# A nanobody against the toxin RelE, swap by swap

The starting design was a nanobody with this sequence: QVQLVESGGGLVQAGGSLRLSCAASGFSLKNRIFHWYRQAPGKEREWVAAIIVRYNITHYADSVKGRFTISRDNAKNTVYLQMNSLKPEDTAVYYCNVELVPGGKGPYNYWGQGTQVTVSS

Its target was the addiction module toxin RelE from the Microgenomates group, or possibly one domain of it: MFKYEFTSKSLKQLRKLDRNIQFKIINKLDEICSHEKLSANANIEHLTNFKIGEYRTRIGNYRIIFDLENDTLVILKVGHRKDVYK

Co-folded model of the target and the binder:
């Protein structure tokens, strides 16, 4: 099973979002981490340009950017699609 | 087996305080979002408060801000609702709720049985 961890930067980003979006993000991460393999999650994209991070997943107009370190998803950025790539 | 058990309800005079507990079993609350809801007779269930347990991020309905505090004790696998400055309008059955995604399926909502809070004038 996987687990996830926010960095201090991504945690600040999470705290700035509307509460319902915060809930959706946390529930999405729980769903992803409930699988034995990351590939079992149809909504995860492996990014070809690693400048921003290794992986992306989406919730409507919102994005979660993360690296995979062993069995831990390290959450690098969360936010609206217009903001998260900056 | 996922179970949520509320306790701590009772009869209290307006202006008083109560502390509700929600003891969780069958899962660790550490990485979860817990909610408190309430339902007065003849009314729809109303959201009251939530906690993202891992990061202690809390949210409150406007009607309870400044009076109610949600908290957790990870060692006891328990979430609390401290209710201060209680009003007759706070009279309701209070429920805790968790949303889980067991085996990547769901989400499923799990509810406790509820605990009655009665605030007399």
């Amino acid at each position: 099973m996987f687990k996830y961890e926010f960095t201090s930067k991504s945690l600040k980003q999470l705290r700035k979002l509307d509460r319902n979006i915060q809930f959706k993000i946390i529930n999405k991460l729980d769903e992803i981490c409930s699988h034995e393999k990351l590939s079992a999650n149809a909504n995860i994209e492996h990014l070809t340009n690693f400048k921003i991070g290794e992986y992306r997943t989406r919730i409507g107009n919102y994005r979660i950017i993360f690296d995979l370190e062993n069995d831990t998803l390290v959450i690098l950025k969360v936010g609206h699609r217009k903001d998260v790539y900056k | 087996q996922v179970q949520l058990v509320e306790s701590g309800g009772g009869l209290v005079q307006a202006g008083g305080s109560l502390r509700l507990s929600c003891a969780a079993s069958g899962f660790s609350l550490k990485n979860r979002i817990f909610h408190w809801y309430r339902q007065a007779p003849g009314k729809e269930r109303e959201w009251v408060a939530a906690i993202i347990v891992r990061y202690n991020i809390t949210h409150y309905a406007d009607s309870v801000k400044g009076r109610f505090t949600i908290s957790r004790d990870n060692a006891k696998n328990t979430v609390y609702l401290q209710m201060n400055s209680l009003k007759p309008e706070d009279t309701a059955v209070y429920y805790c709720n968790v949303e889980l995604v067991p085996g990547g399926k769901g989400p499923y909502n799990y509810w406790g049985q509820g605990t009655q809070v009665t605030v007399s004038s």

All structures and effects on binding here came from modelling, and none was tested experimentally. Numbering runs sequentially along each chain, without an antibody scheme.

The nanobody sat against a target helix bearing Phe23 and Ile26. Its Ile33 and His35 in CDR1, and Ala50, Ile52 and His59 in CDR2, gathered around that phenylalanine, while framework Trp47 lay against the target's Arg19. On one side, the binder's Arg54 and Tyr55 reached a target strand at Glu5 and Phe6. On another, CDR3 met the target's Asn27 and Glu31.

## The CDR3 and CDR2 flanks

The first trial, E99I in CDR3, gave a better predicted binder. Glu99 had formed a hydrogen bond with the target's Asn27, which isoleucine only brushed. With the target's Asp30 and Glu31 nearby, shedding a negative charge may have been worth more than that bond. This design became the running best.

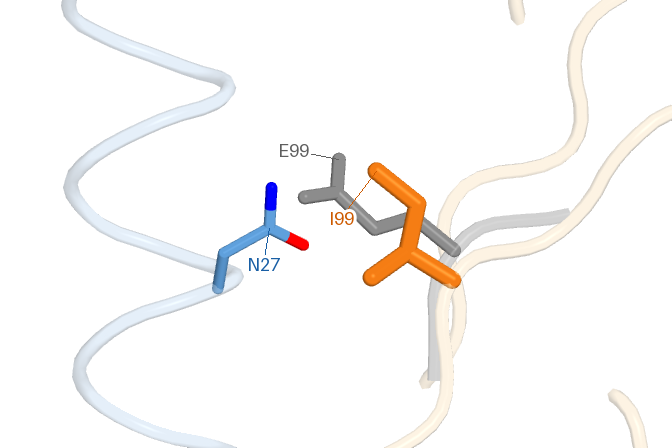
E99I beside the target's Asn27, with the old side chain gray, the new one orange and the target blue. The close-ups each come from a single predicted structure, whose polar contacts are dashed; the text follows the consensus of the predictions, so the two can differ.

Next came I57Q in CDR2, which underperformed in silico. Ile57 had rested against the target's Arg15. The nanobody now adopted a different pose, with glutamine lying against target Glu5 and hydrogen bonding to the backbone of Tyr4 and Phe6. Those bonds apparently did not make up for the original arrangement, and the swap was dropped.

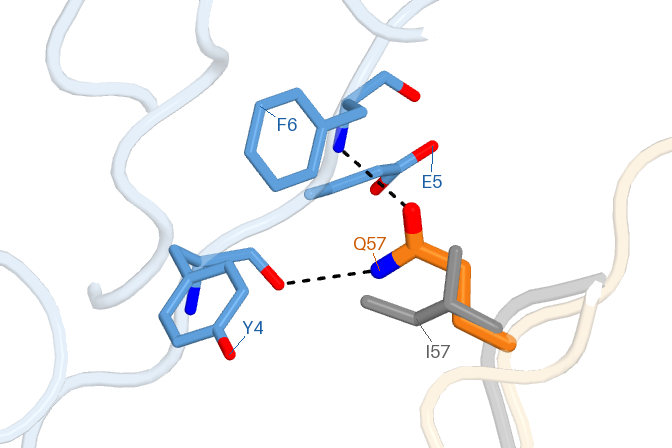
I57Q with the target's Tyr4, Glu5 and Phe6, the old binder laid onto the new pose.

With Y108K in CDR3, predicted affinity was essentially unchanged. Neither side chain made a lasting contact with the target, which probably explained the indifference. Tyr108 stayed.

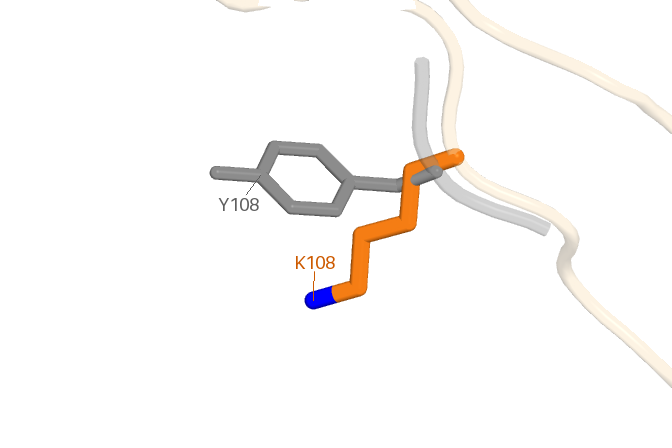
Y108K, with no target residue near enough to draw.

The fourth trial, R54T+Y55F+H59Q+G104L, produced a far poorer predicted binder that could not be placed reliably. It removed Arg54's salt bridge to target Glu5, altered the ring lying on target Phe6 and Leu11, and replaced the histidine bonded to target Gln22. It also enlarged a CDR3 glycine at the rim. No single swap could be blamed, and none was kept.

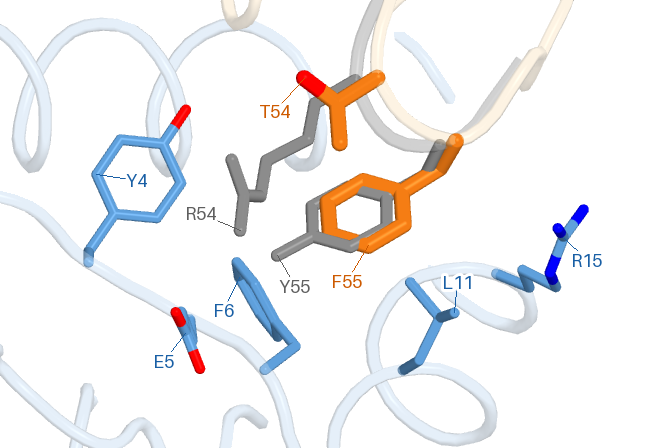
Y55F and R54T laid onto the earlier pose, near the target's Glu5, Phe6, Leu11 and Arg15.

## Around the target's Phe23

In CDR1, R32K+I33V outperformed the running best in silico. Lysine preserved arginine's salt bridge to the target's Asp30 and also settled against that residue. Valine, a carbon smaller than isoleucine, still touched target Phe23 and Ile26, and the binder's Asn31 gained a backbone hydrogen bond to target Tyr4. Slightly smaller side chains may have let the loop seat more closely. Both swaps were carried forward.

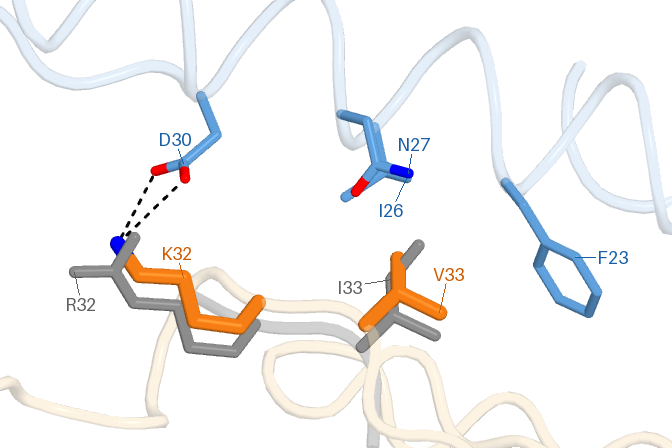
I33V and R32K with the target's Phe23, Ile26, Asn27 and Asp30.

A50R, in CDR2, was expected to hurt badly. Alanine's methyl group had sat against the target's Phe23, and with arginine no trustworthy pose emerged. A long, charged side chain probably had no room in this nonpolar cluster, so alanine remained.

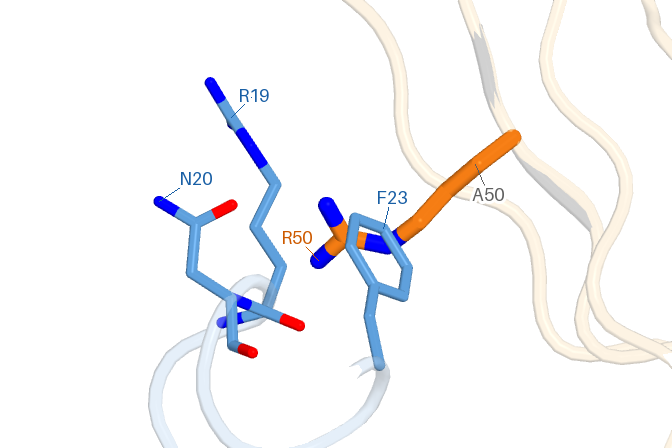
A50R laid onto the earlier pose, beside the target's Arg19, Asn20 and Phe23.

For K32R+H35R+Y55E+G104L, predicted affinity was far lower, and the complex had no dependable structure. The binder's His35 had touched target Phe23, and its Tyr55 had covered target Phe6 and Leu11. Putting charges against both hydrophobic surfaces was a plausible cause, though the swaps were not separated. The set was discarded.

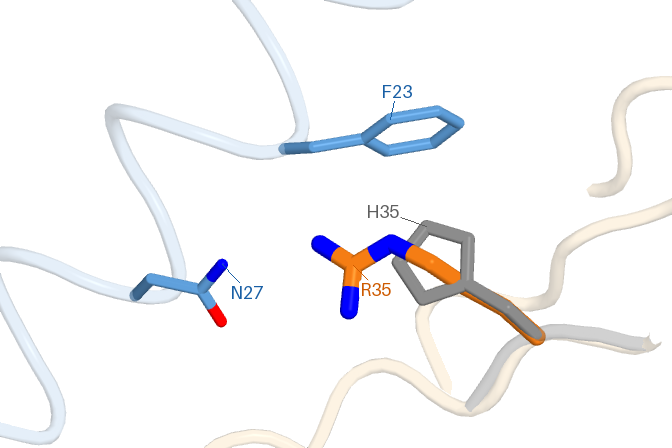
H35R laid onto the earlier pose, with the target's Phe23 and Asn27.

The single CDR2 swap I52S made a much poorer predicted binder. Isoleucine had spanned the target's Phe23 and Ile26, whereas the serine variant found no convincing placement. A small, polar side chain presumably could not cover that greasy patch. Ile52 was retained.

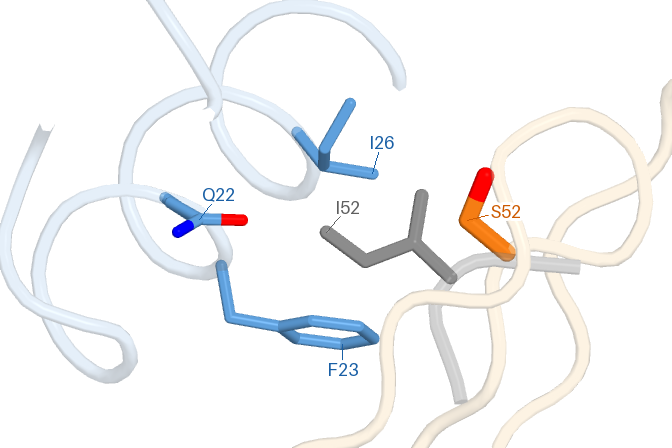
I52S with the target's Gln22, Phe23 and Ile26.

## Along the target's helices

The CDR3 pair I99Y+V101T performed about level with the running best in silico. Tyrosine, like isoleucine, only grazed the target's Asn27. Threonine kept valine's contact with target Glu31 but not the one with Ser34. This edge seemed tolerant of different uncharged side chains, and the running best stood.

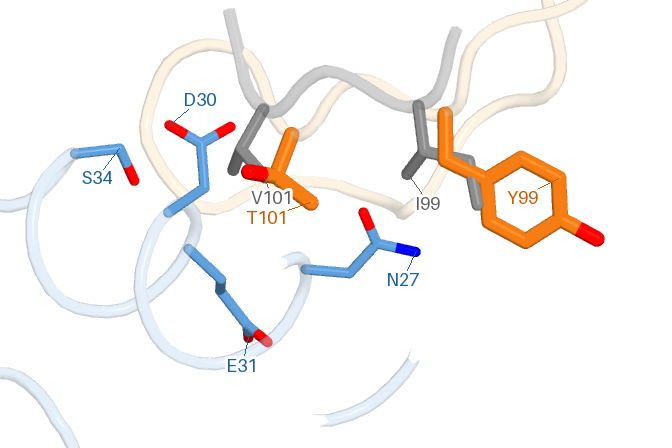
V101T and I99Y with the target's Asn27, Asp30, Glu31 and Ser34.

In CDR2, A50G+I57N underperformed severely in silico. Glycine took away the methyl group touching target Phe23, while asparagine put a polar amide where isoleucine had leaned on target Arg15. Lost nonpolar contact at either site could have mattered, but the pose was too uncertain to tell. Neither swap was adopted.

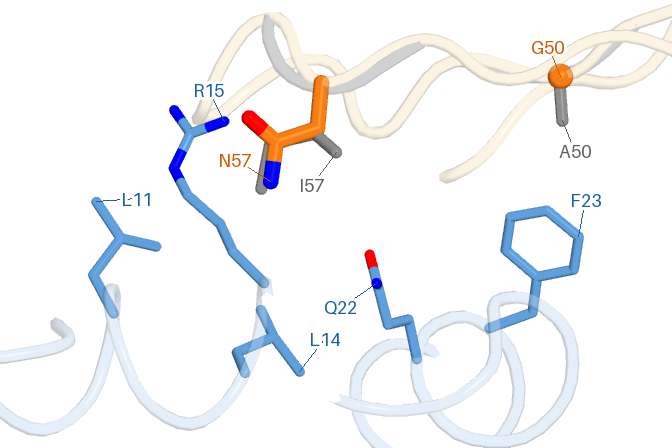
I57N and A50G laid onto the earlier pose, near the target's Leu11, Arg15, Gln22 and Phe23.

Then came F34M+L100V+V101T+G103R, and predicted affinity was higher. Where Gly103 in CDR3 had made no lasting contact, arginine lay against Glu36 in a target loop and formed a salt bridge with it. Thr101 touched target Glu31 and Ser34 as valine had, and the binder's Pro107 now met Glu31 too. Binder positions 34 and 100 had no stable target contact before or after. The new charge pair was an attractive explanation, but it was never tested alone. All four swaps entered the running best.

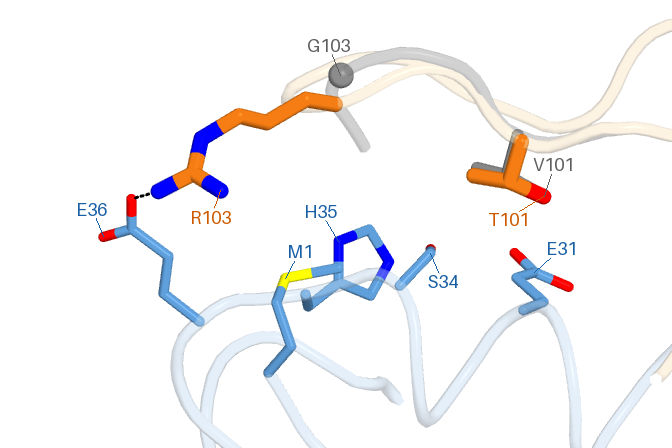
V101T and G103R with the target's Glu31, Ser34, His35 and Glu36.

N31V+V33F+H35K+Y55K was expected to hurt greatly. In CDR1, it replaced the asparagine lying against target Tyr4 and brought both bulk and charge toward target Phe23. In CDR2, lysine replaced the ring covering target Phe6 and Leu11. Crowding and poorly accommodated charges were likely problems, although no reliable pose was available to show them. The running best was unchanged.

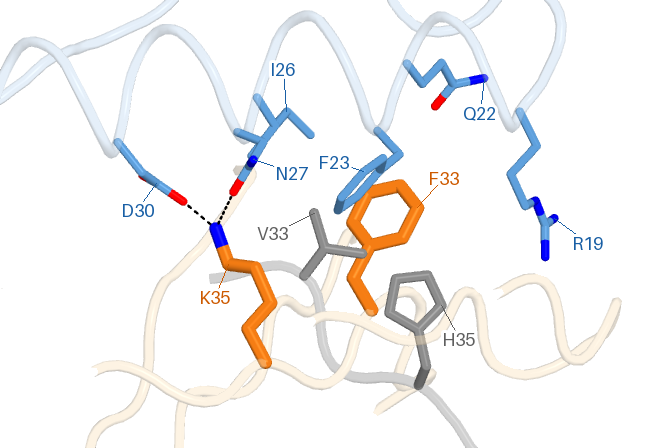
V33F and H35K with target residues including Phe23, Ile26 and Asn27.

## The target's strand and the neighbouring helix face

On its own, R54F in CDR2 yielded a far poorer predicted binder. Arginine had paired with Glu5 on the target's strand, and with phenylalanine the nanobody could not be positioned with confidence. A rigid, hydrophobic ring may have suited this polar edge badly, though the contacts alone did not establish why. The swap was set aside.

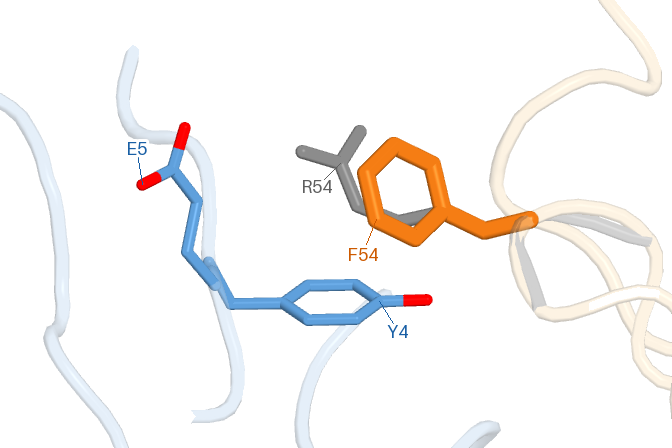
R54F laid onto the earlier pose, beside the target's Tyr4 and Glu5.

Predicted affinity was much lower with K32R+V33F+H59Y+P107H. Locally, much looked intact: Phe33 touched target Phe23 and Ile26, Tyr59 kept the hydrogen bond to target Gln22, and His107 met target Glu31. However, position 32 lost its salt bridge to target Asp30, the binder's Asn31 let go of target Tyr4, and its His35 left Phe23. The larger rings may have pushed CDR1 out of place, at a cost that new contacts elsewhere did not repay. These swaps were dropped.

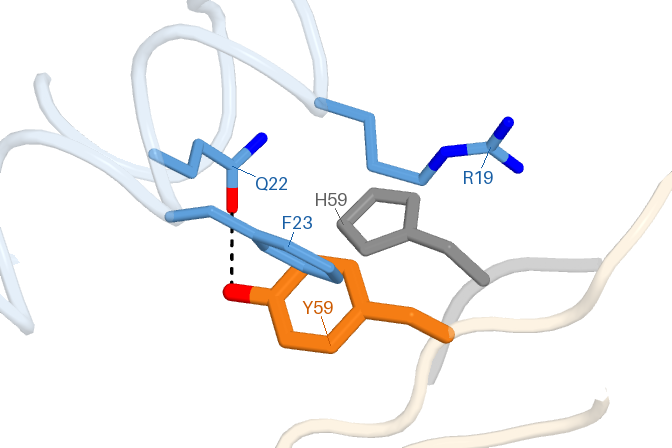
H59Y with the target's Arg19, Gln22 and Phe23.

The adjacent CDR2 swaps R54S+Y55P underperformed by a wide margin in silico. Neither new residue held on to the target, so the salt bridge to its Glu5, the hydrogen bond to its Phe6 backbone and the cover over Phe6 and Leu11 all disappeared. The pose shifted, and CDR1 and CDR3 lost contacts too, suggesting that this part of CDR2 helped orient the whole nanobody. The pair was not kept.

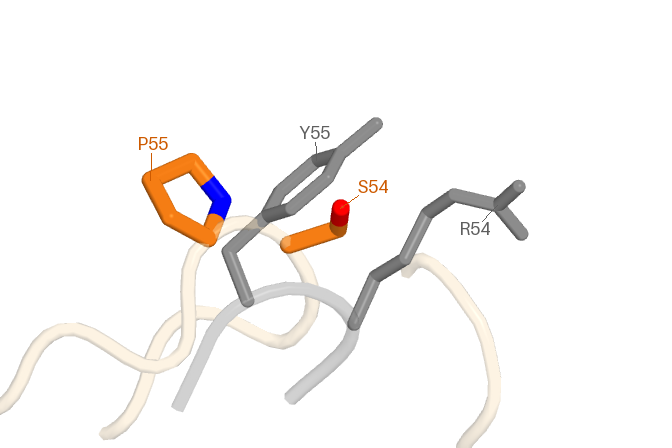
Y55P and R54S, with the old binder laid onto the new pose and no target residue near enough to draw.

I52T+Y55G, also in CDR2, was expected to hurt substantially. Threonine offered less hydrophobic surface to the target's Phe23 and Ile26, and glycine left no side chain for its Phe6 and Leu11. No credible pose resulted, echoing the serine trial at position 52, though either swap might have been responsible here. Both were discarded.

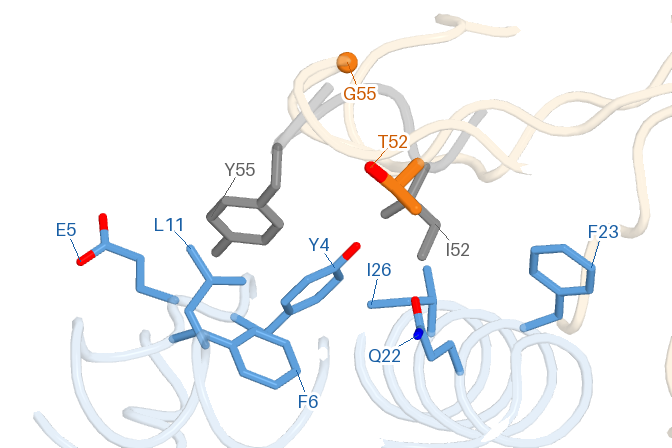
Y55G and I52T laid onto the earlier pose, near the target's Phe6, Leu11, Phe23 and Ile26.

The combination V33M+I52L+I99L+T101L was a much poorer predicted binder. Val33 and Ile52 had each touched both Phe23 and Ile26 of the target, but Met33 reached only Phe23 and Leu52 only Ile26. In CDR3, Leu99 met target Phe23 and Asn27, and Leu101 lay against the target's acidic Asp30 and Glu31. All the new residues were hydrophobic, which suggested that shape and placement mattered as well as greasiness. The running best held.

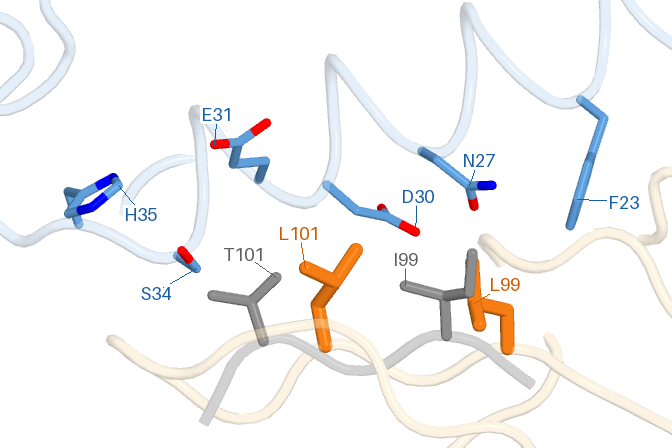
T101L and I99L with the target's Phe23, Asn27, Asp30, Glu31 and Ser34.

R54N left predicted affinity about where it was. The salt bridge to target Glu5 vanished, and asparagine merely skimmed target Tyr4. That bridge therefore appeared dispensable, and the earlier loss with phenylalanine more likely came from the ring that was introduced. Arg54 stayed.

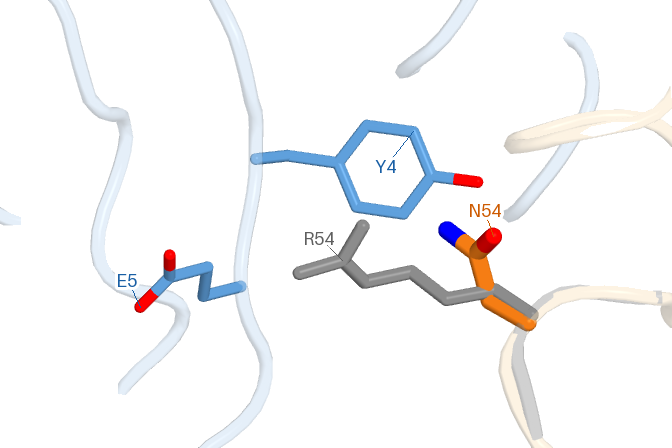
R54N beside the target's Tyr4 and Glu5.

With V33Y+H35I+Y55W+I57D, the design underperformed heavily in silico. Two CDR1 residues facing target Phe23 changed shape, the ring over target Phe6 and Leu11 grew, and aspartate replaced the isoleucine beside target Arg15. That aspartate might have paired with the arginine, but no reliable pose supported the idea. The cause remained unresolved, and the set was rejected.

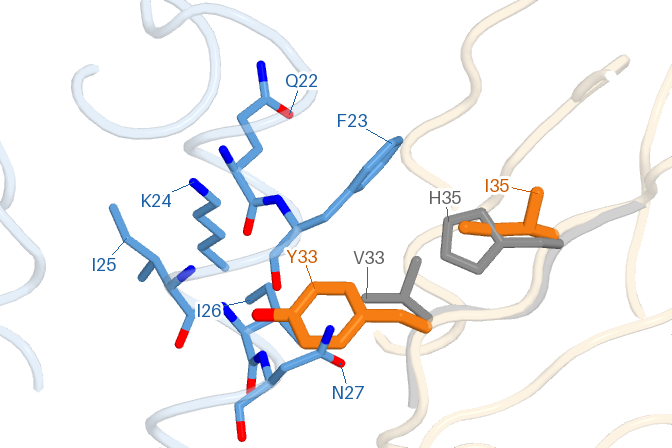
V33Y and H35I laid onto the earlier pose, near the target's Gln22, Phe23, Ile26 and Asn27.

## The interface as a whole

The overall best came from the eleventh trial and carried R32K+I33V+F34M+E99I+L100V+V101T+G103R. It was a far better predicted binder than the starting design, with a confidently modelled interface.

Its sequence was: QVQLVESGGGLVQAGGSLRLSCAASGFSLKNKVMHWYRQAPGKEREWVAAIIVRYNITHYADSVKGRFTISRDNAKNTVYLQMNSLKPEDTAVYYCNVIVTPRGKGPYNYWGQGTQVTVSS

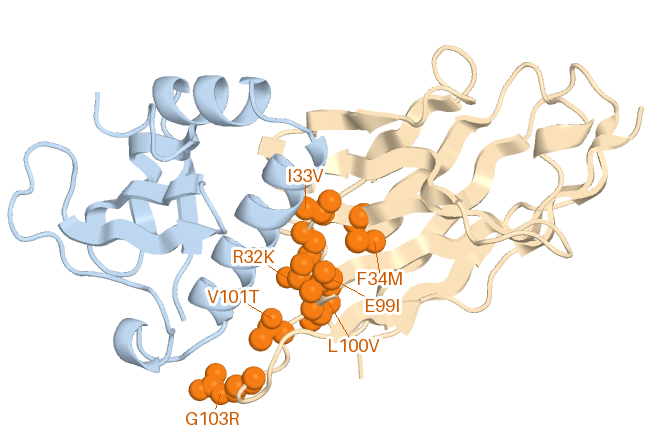
The whole final complex, with the target pale blue, the binder pale orange and side chains that differ from the start as orange spheres.

Above all, the predictions favored a closely fitted cluster around the target's Phe23 and Ile26. That meant branched hydrophobic residues at binder positions 33 and 52, a small alanine at 50, and His35, Trp47 and His59 alongside. Arginine at 50 and serine at 52 were each very costly alone, and every combination that enlarged Val33 fared badly.

Beside that cluster, they favored Ile57 against target Arg15, and Tyr55 against target Phe6 and Leu11, although that tyrosine was only ever changed along with other residues. Binder position 54 accepted polar arginine or asparagine, but not phenylalanine.

Toward the target's acidic stretch, the preferred design had uncharged residues at 99 and 101, with Lys32 and Arg103 paired to target Asp30 and Glu36. In short, the predictions favored matching charges at this rim while avoiding new charge, extra bulk or lost hydrophobic cover around the target's Phe23.